A tryptophan on one helix of the target, a SnoaL-like domain-containing protein from Gammaproteobacteria, marked one end of the site approached by a 122-residue nanobody (VHH). All structures were modelled, and every statement about binding is a prediction drawn from them rather than a measurement.

Target sequence: MHQLEPAIAQFIQAHNRHDTATLVSFFDPEAVVLAQGQIWVGHAAIWCWQQQQPVNHRLEITAVRRHFGEFYLQTRWHSAANDADDCQYVFALQDGKISRLIVQTKSQTR

Starting nanobody: QVQLVESGGGLVQAGGSLRLSCAASGRTDSISQMGWFRQAPGKERDIVAAISSDTGVTYYADSVKGRFTISRDNAKNTVYLQMNSLKPEDTAVYYCNAVYYDDDLGYYYDSWGQGTQVTVSS

Co-folded model of the target and the binder:
């Protein structure tokens, strides 16, 4: 059982339902996503980032820890093709909204 | 499965208005989000507007914000796109999209309509 801050729990739920309109609403208007060596700033860019993700996948949280005020989620991506891949999501929150999200695949998390 | 049928496209002069409709049928209780995308010749299909089935939260592309309004009629499983202050650059084929849960495969998938042409003349 993983206890999550509300914004993070809601992000995971919206992500796994592929509810992109709701997902974007959990980010600050100036929030930043860093993933795959790229940076997405603000709601329009974050919409595009989420749309690049396959609709037919879901995230499973396997571990959660907090470090210096940030939330480190170990996750596993499951796809309809029975692929699975591990990655880490690092959330920073401000006033109950996501201000920064870093997504690192296992090849980048060394 | 979810099937989508668009209607309401046509030819309109700049500054005019159109209202697009998208009727959903099939497993409509499994839909998490509906939206409108558009594709001009030689360009990629781009988001126009979306609305969450769960929360009612809406999203608009910057290029249409303040001019277009997405809404839904829950009783008829229909979403609408009210397009006001139309510009020639709004000319495109408009596609309805639904994201729905497939019980057999255990994941969410997209469904798309056939598209409806909107042409905005100068």

Residues are numbered sequentially along each chain, not by an antibody scheme. Initially, the nanobody covered target W47 with framework I47 and CDR2, while CDR1 and CDR2 hydrogen-bonded along target R17 to T22 and CDR3 reached target N56 and S79. Each trial mutated the template, the best nanobody up to that point.

Trial 1 was S32G+T55E+Y109I. S32 had hydrogen-bonded to the backbone of target R17 and T55 to target T22, while Y109 lay against target N56. The predicted verdict was much worse binding. No reliable pose emerged, possibly because two hydroxyls were lost and a negative charge arrived near target D19.

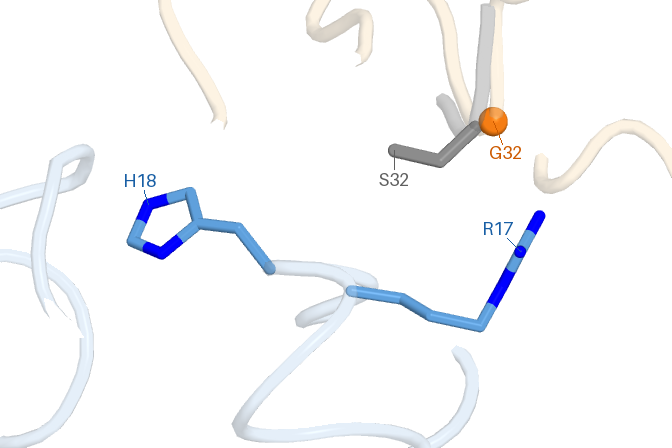
S32G on the template's pose beside target R17 and H18, with the old side chain gray, the new residue orange and the target blue. Dashes in these pictures mark polar contacts in a single prediction; the text goes by what most predictions agree on, which may be fewer bonds.

Trial 2, V99G+Y107G, altered CDR3. V99 had grazed target R17 and H18; Y107 had packed against target N56, H57, S79 and A80 and hydrogen-bonded to the S79 backbone. The pair greatly weakened predicted binding and left the placement uncertain. The glycines probably both stripped packing surface and loosened the loop.

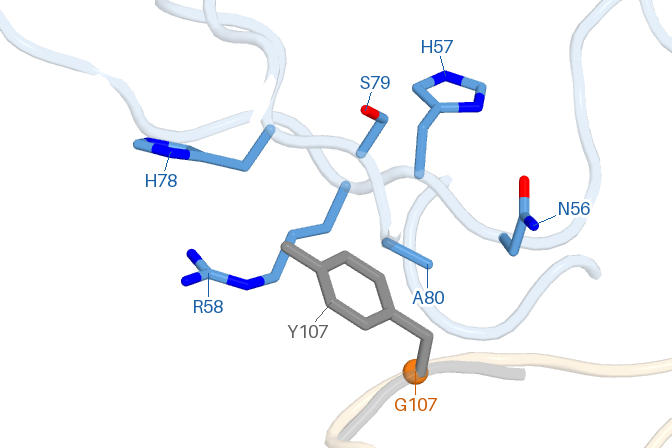
Y107G on the template's pose, with target N56, H57, S79 and A80.

In trial 3, S52H+Y109V replaced a serine hydrogen-bonded to target D19 and T22 and the tyrosine on target N56. Predicted affinity decreased sharply, with no dependable pose. Histidine may have been too bulky for the serine's polar niche.

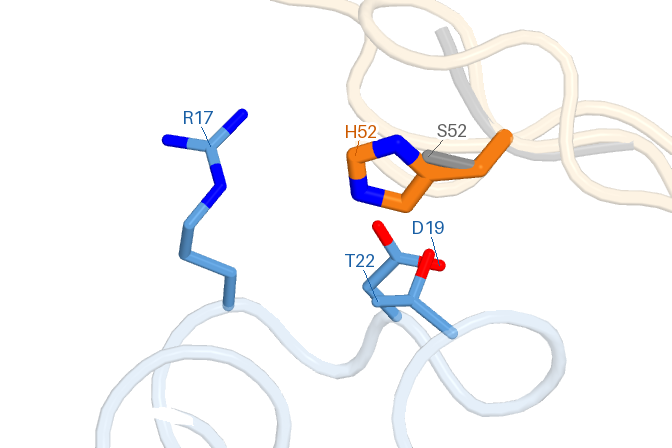
S52H on the template's pose, with target D19 and T22.

Trial 4 tested Q33S+V57R+Y107V. Q33 had hydrogen-bonded to the backbone of target T20 and A21, V57 had rested on target T22, and Y107 had covered the target's N56–A80 patch, where two separate stretches of chain meet. Predicted affinity was lowered, and the pose was unresolved. Serine and valine plausibly lacked the reach of the residues they replaced.

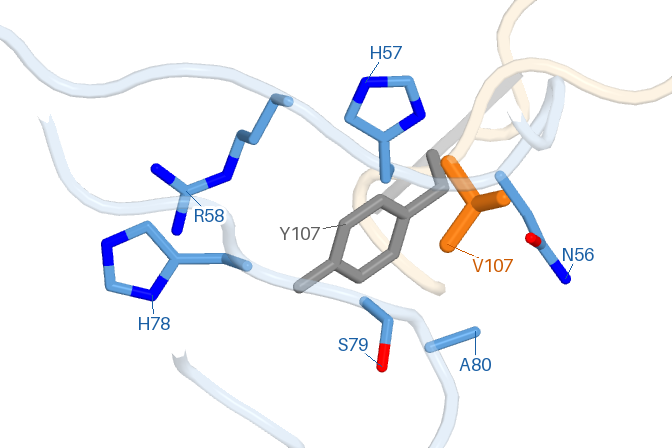
Y107V on the template's pose, with target N56, H57, S79 and A80.

Trial 5, S32W+Y107D+Y108V, changed the serine at the target R17 backbone, the tyrosine on the N56–A80 patch, and Y108, which packed against target N16 and R17 and hydrogen-bonded to the latter. Modelled binding was greatly diminished. No convincing complex formed, perhaps because two packing rings were removed while bulk was added at a close backbone contact.

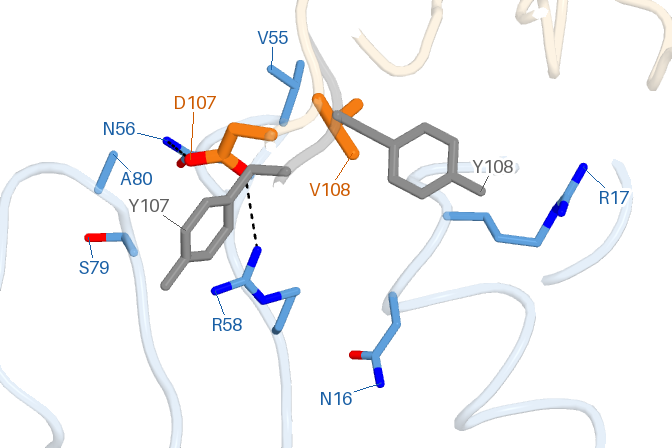
Y107D+Y108V with target N16, R17, N56 and S79.

Trial 6 combined S32R+Y59V, at the serine bonded to target R17 and the tyrosine lying on target A21 and W47. Its predicted binding was judged worse, and its pose was unreliable. An arginine beside the target's own R17 may have been repelled.

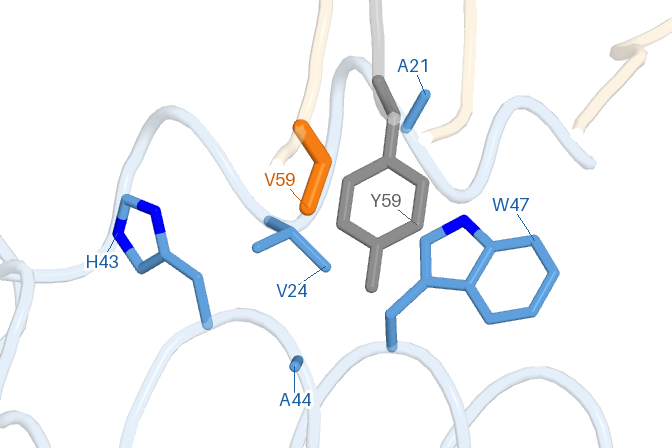
Y59V with target A21 and W47.

In trial 7, Q33T+Y107V shortened the residues contacting the target T20–A21 backbone and the N56–A80 patch. The computed verdict was far worse binding, without a trustworthy pose. As in trial 4, short side chains may have failed to span either gap.

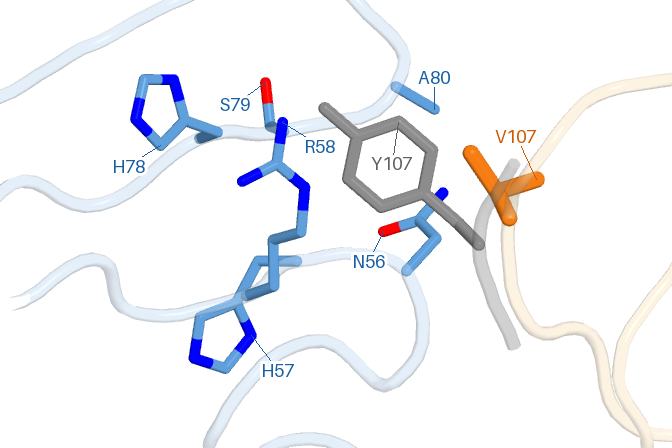
Y107V on the template's pose, with target N56, H57, S79 and A80.

Trial 8, Y59S+Y108I, replaced the tyrosines on target A21 and W47 and on target N16 and R17. This strongly weakened predicted binding, and no pose was well supported. Isoleucine offers neither a hydroxyl nor a flat face to an arginine, which may have contributed.

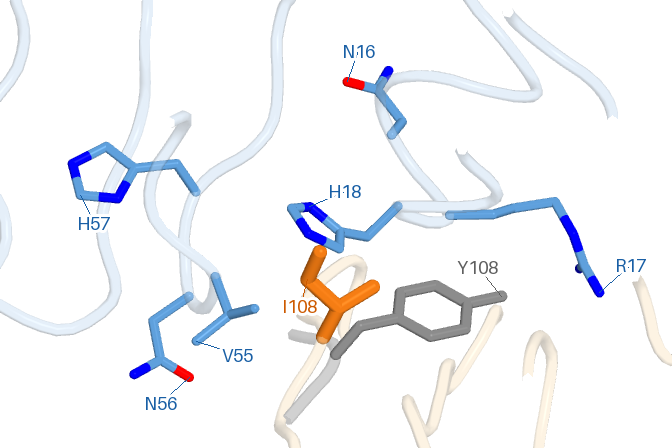
Y108I with target N16, R17 and H18.

Trial 9 was A50S+T58I, both in CDR2. A50 had packed against target W47, whereas T58 had no consistent partner. Expected affinity decreased steeply and the pose became uncertain. A hydroxyl against the indole may have been unfavorable, but the contacts did not explain so large a loss.

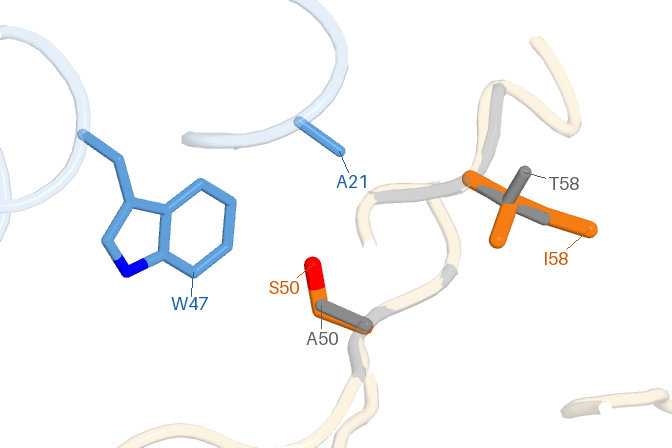
A50S+T58I with target A21 and W47.

Trial 10, S52D+Y59M+Y107F, altered the serine bonded to target D19 and T22, the tyrosine on target W47, and the tyrosine bonded to the target S79 backbone. Predicted affinity was lowered substantially, with no credible pose. Aspartate facing target D19 was a likely liability, and phenylalanine lacked the bonding hydroxyl.

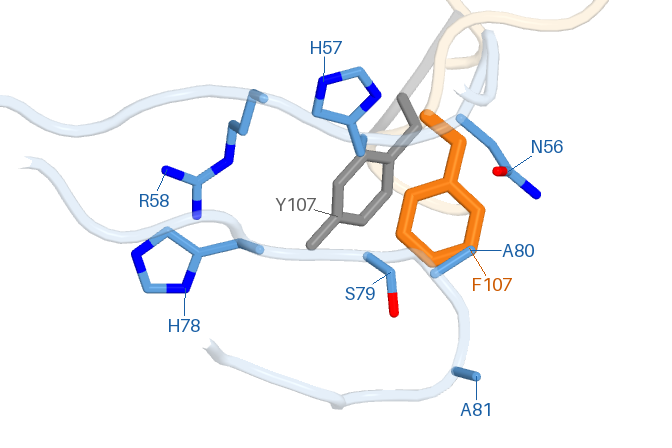
Y107F on the template's pose, with target N56, H57, S79 and A80.

Trial 11 tested D54T+Y59N+Y107W. D54 had formed a salt bridge with target R17 but sat near the like charge of target D19; Y59 had lain on target A21 and W47, and Y107 on the N56–A80 patch. Predicted binding was enhanced, and this variant became the template.

T54 packed against target R17, N59 kept both of the tyrosine's partners, and W107 extended to target H78, although the S79 hydrogen bond was gone. Elsewhere, Q33 gained a hydrogen bond to target T20, I47 met target Q51, and T55 packed on target T22. The broader ring and relief of charge repulsion may both have helped, but neither was isolated.

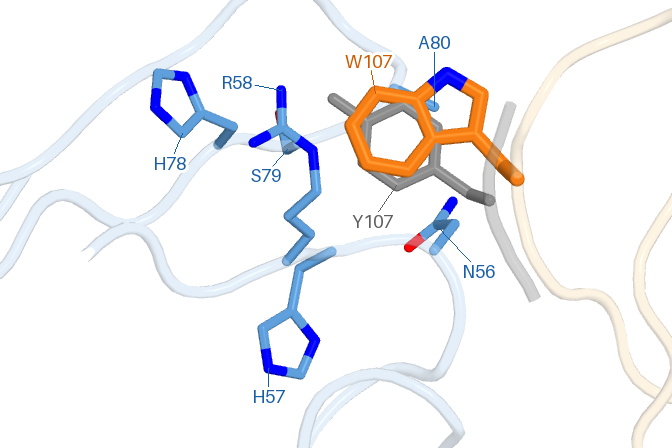
Y107W with target N56, H57, H78, S79 and A80.

Trial 12, N59Y+W107R, changed the asparagine on target A21 and W47 and the tryptophan spanning the N56–A80 patch. Binding was predicted to be worse. Y59 added target V24 and H43, but R107 retained only target N56. The new Q33 and I47 contacts disappeared, as did one between V99 and target V55. The lost indole coverage probably outweighed the tyrosine's gains.

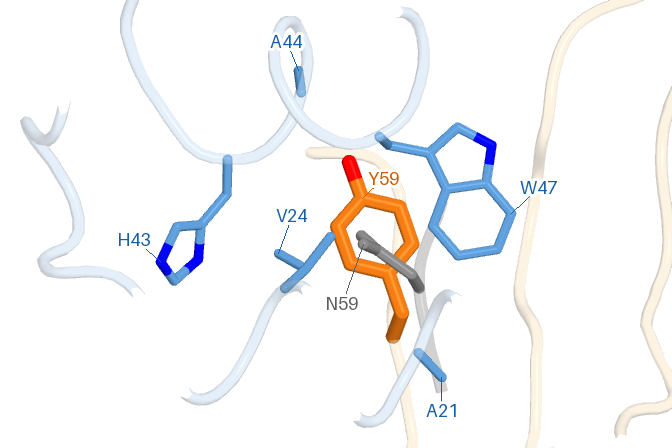
N59Y with target A21, V24, H43 and W47.

In trial 13, A50K+T55K+W107Y replaced the residues on target W47, target T22 and the N56–A80 patch, respectively. The predicted verdict was much poorer binding, and no pose could be trusted. Since Y107 had supported the starting pose, the long, charged lysines at close contacts were the likelier cause.

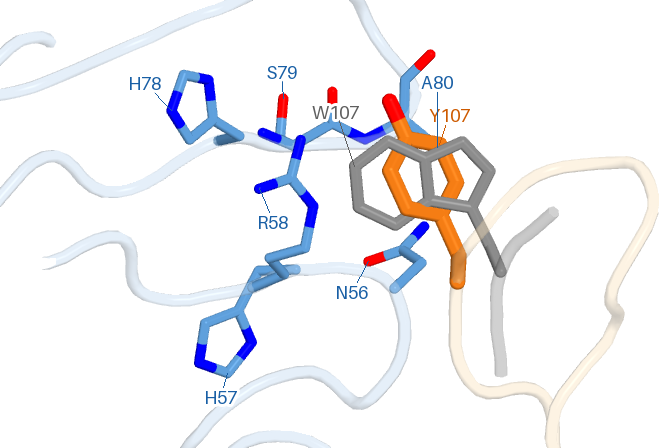
W107Y on the template's pose, with target N56, H57, H78 and S79.

Trial 14, S32N+S52N+W107I, changed the serines bonded to target R17 and to target D19 and T22, along with the tryptophan on the N56–A80 patch. It weakened predicted binding. The nanobody shifted: N32 grazed target L34 and I39, N52 grazed target I39 and V41, and I107 met target Q108. The original site had apparently lost too many anchors.

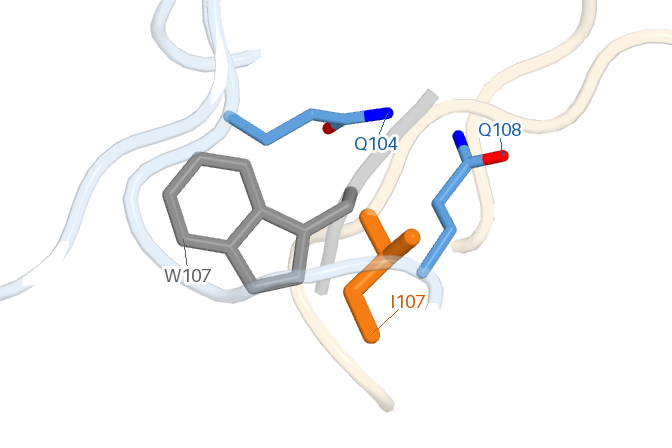
W107I with target Q104 and Q108, the template laid onto the new pose.

Trial 15 was W107V+Y108N, at the rings covering the target's N56–A80 patch and its R17 and H18. Computed affinity decreased greatly. In a different pose, V107 touched target I39, while N108 hydrogen-bonded to target Q38 and the backbone of I39 and V41 and packed on target W40. These contacts apparently could not replace the aromatic packing.

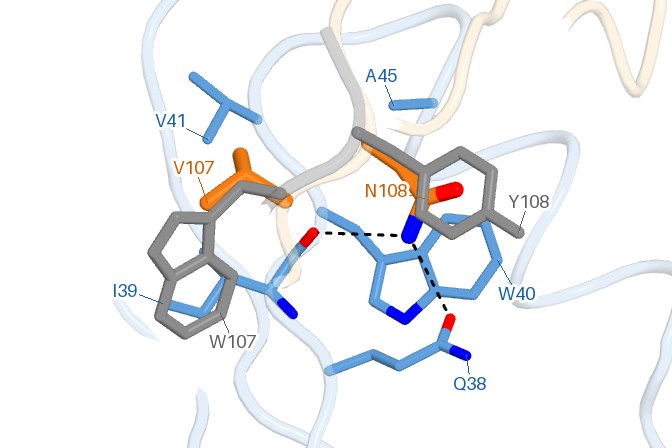
W107V+Y108N with target Q38, I39, W40 and V41, the template laid onto the new pose.

Trial 16 combined A50V+N59Y+V99T. A50 had touched target W47, N59 target A21 and W47, and V99 target V55. Predicted affinity was lowered markedly, with no settled pose. Tyrosine had fitted position 59 before, so crowding by V50 or the polarity of T99 seemed more likely responsible.

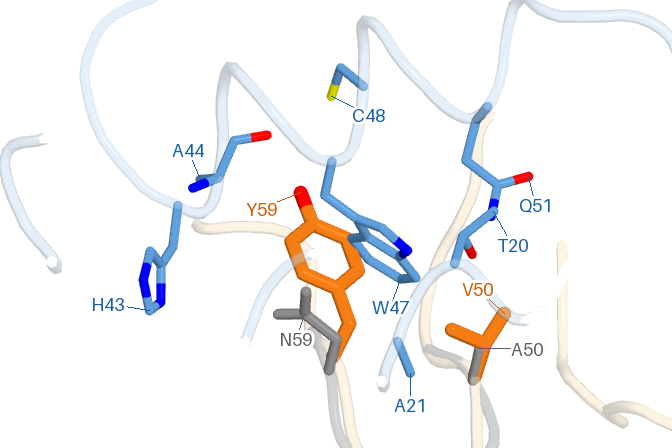
A50V+N59Y on the template's pose, with target A21 and W47.

Trial 17, N59Y+Y109S, replaced the asparagine on target A21 and W47 and a tyrosine that now only brushed target V55. Modelled binding was enhanced, and the variant became the template. Y59 added target V24, S109 still skimmed target V55, and Y108 gained packing on V55. The V99 contact and the extra Q33 and I47 contacts from trial 11 were lost. The restored ring may have covered the helices better while serine let Y108 settle, though their contributions were not separated.

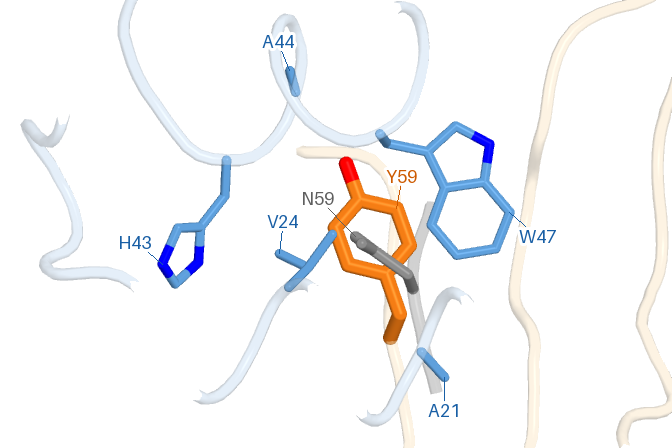
N59Y with target A21, V24 and W47.

Trial 18 tested S32R+S52I+V57G, at the serines bonded to target R17 and to target D19 and T22, and the valine on target T22. Its predicted binding was judged far worse, and no reliable pose remained. Lost hydroxyls and lost packing plausibly undid the hold on this stretch.

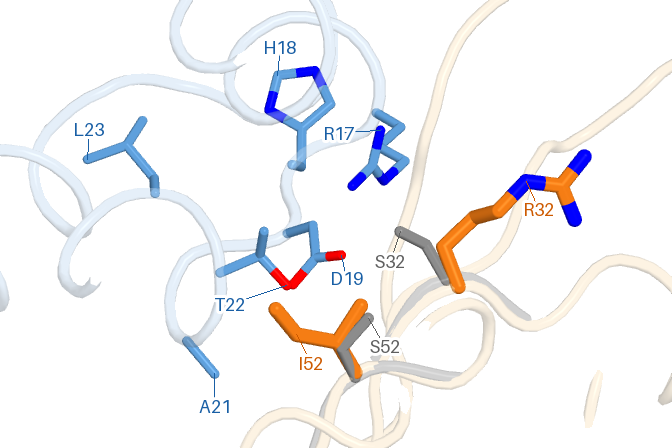
S32R+S52I on the template's pose, with target R17, D19 and T22.

The best design overall came from trial 17 and differed from the start by D54T+Y107W+Y109S, position 59 having returned to tyrosine. It was predicted to bind far better than the starting nanobody, with moderate confidence in the modelled interface.

Final nanobody: QVQLVESGGGLVQAGGSLRLSCAASGRTDSISQMGWFRQAPGKERDIVAAISSTTGVTYYADSVKGRFTISRDNAKNTVYLQMNSLKPEDTAVYYCNAVYYDDDLGWYSDSWGQGTQVTVSS

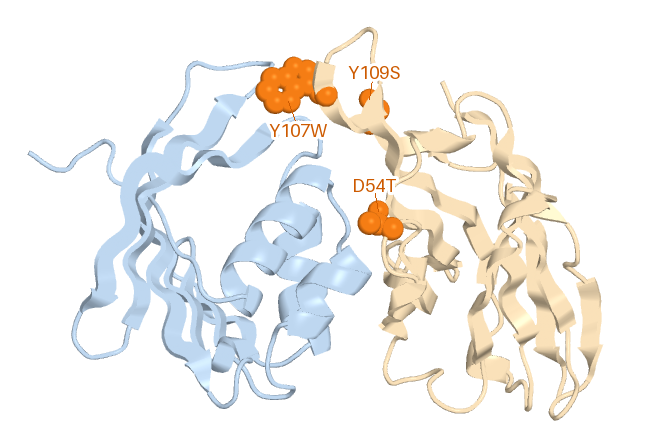
The final complex, with the target pale blue, the nanobody pale orange and side chains differing from the start as orange spheres.

Although no mutation was tested alone, the predictions favored a consistent arrangement. In CDR3, they favored tryptophan at 107 across target N56–R58 and H78–A80, tyrosine at 108 on target R17, H18 and V55, and a small serine at the peripheral position 109. Along target R17 to T22, they favored neutral hydrogen bonders (S32, Q33, S52 and T55), supported by V57 and an uncharged threonine at 54. Against target W47, they favored I47, a small alanine at 50 and tyrosine at 59, where asparagine was also tolerated. Predicted binding fell in every variant that introduced bulk or charge at 32, 50, 52 or 55, or removed the aromatic ring at 107 or 108.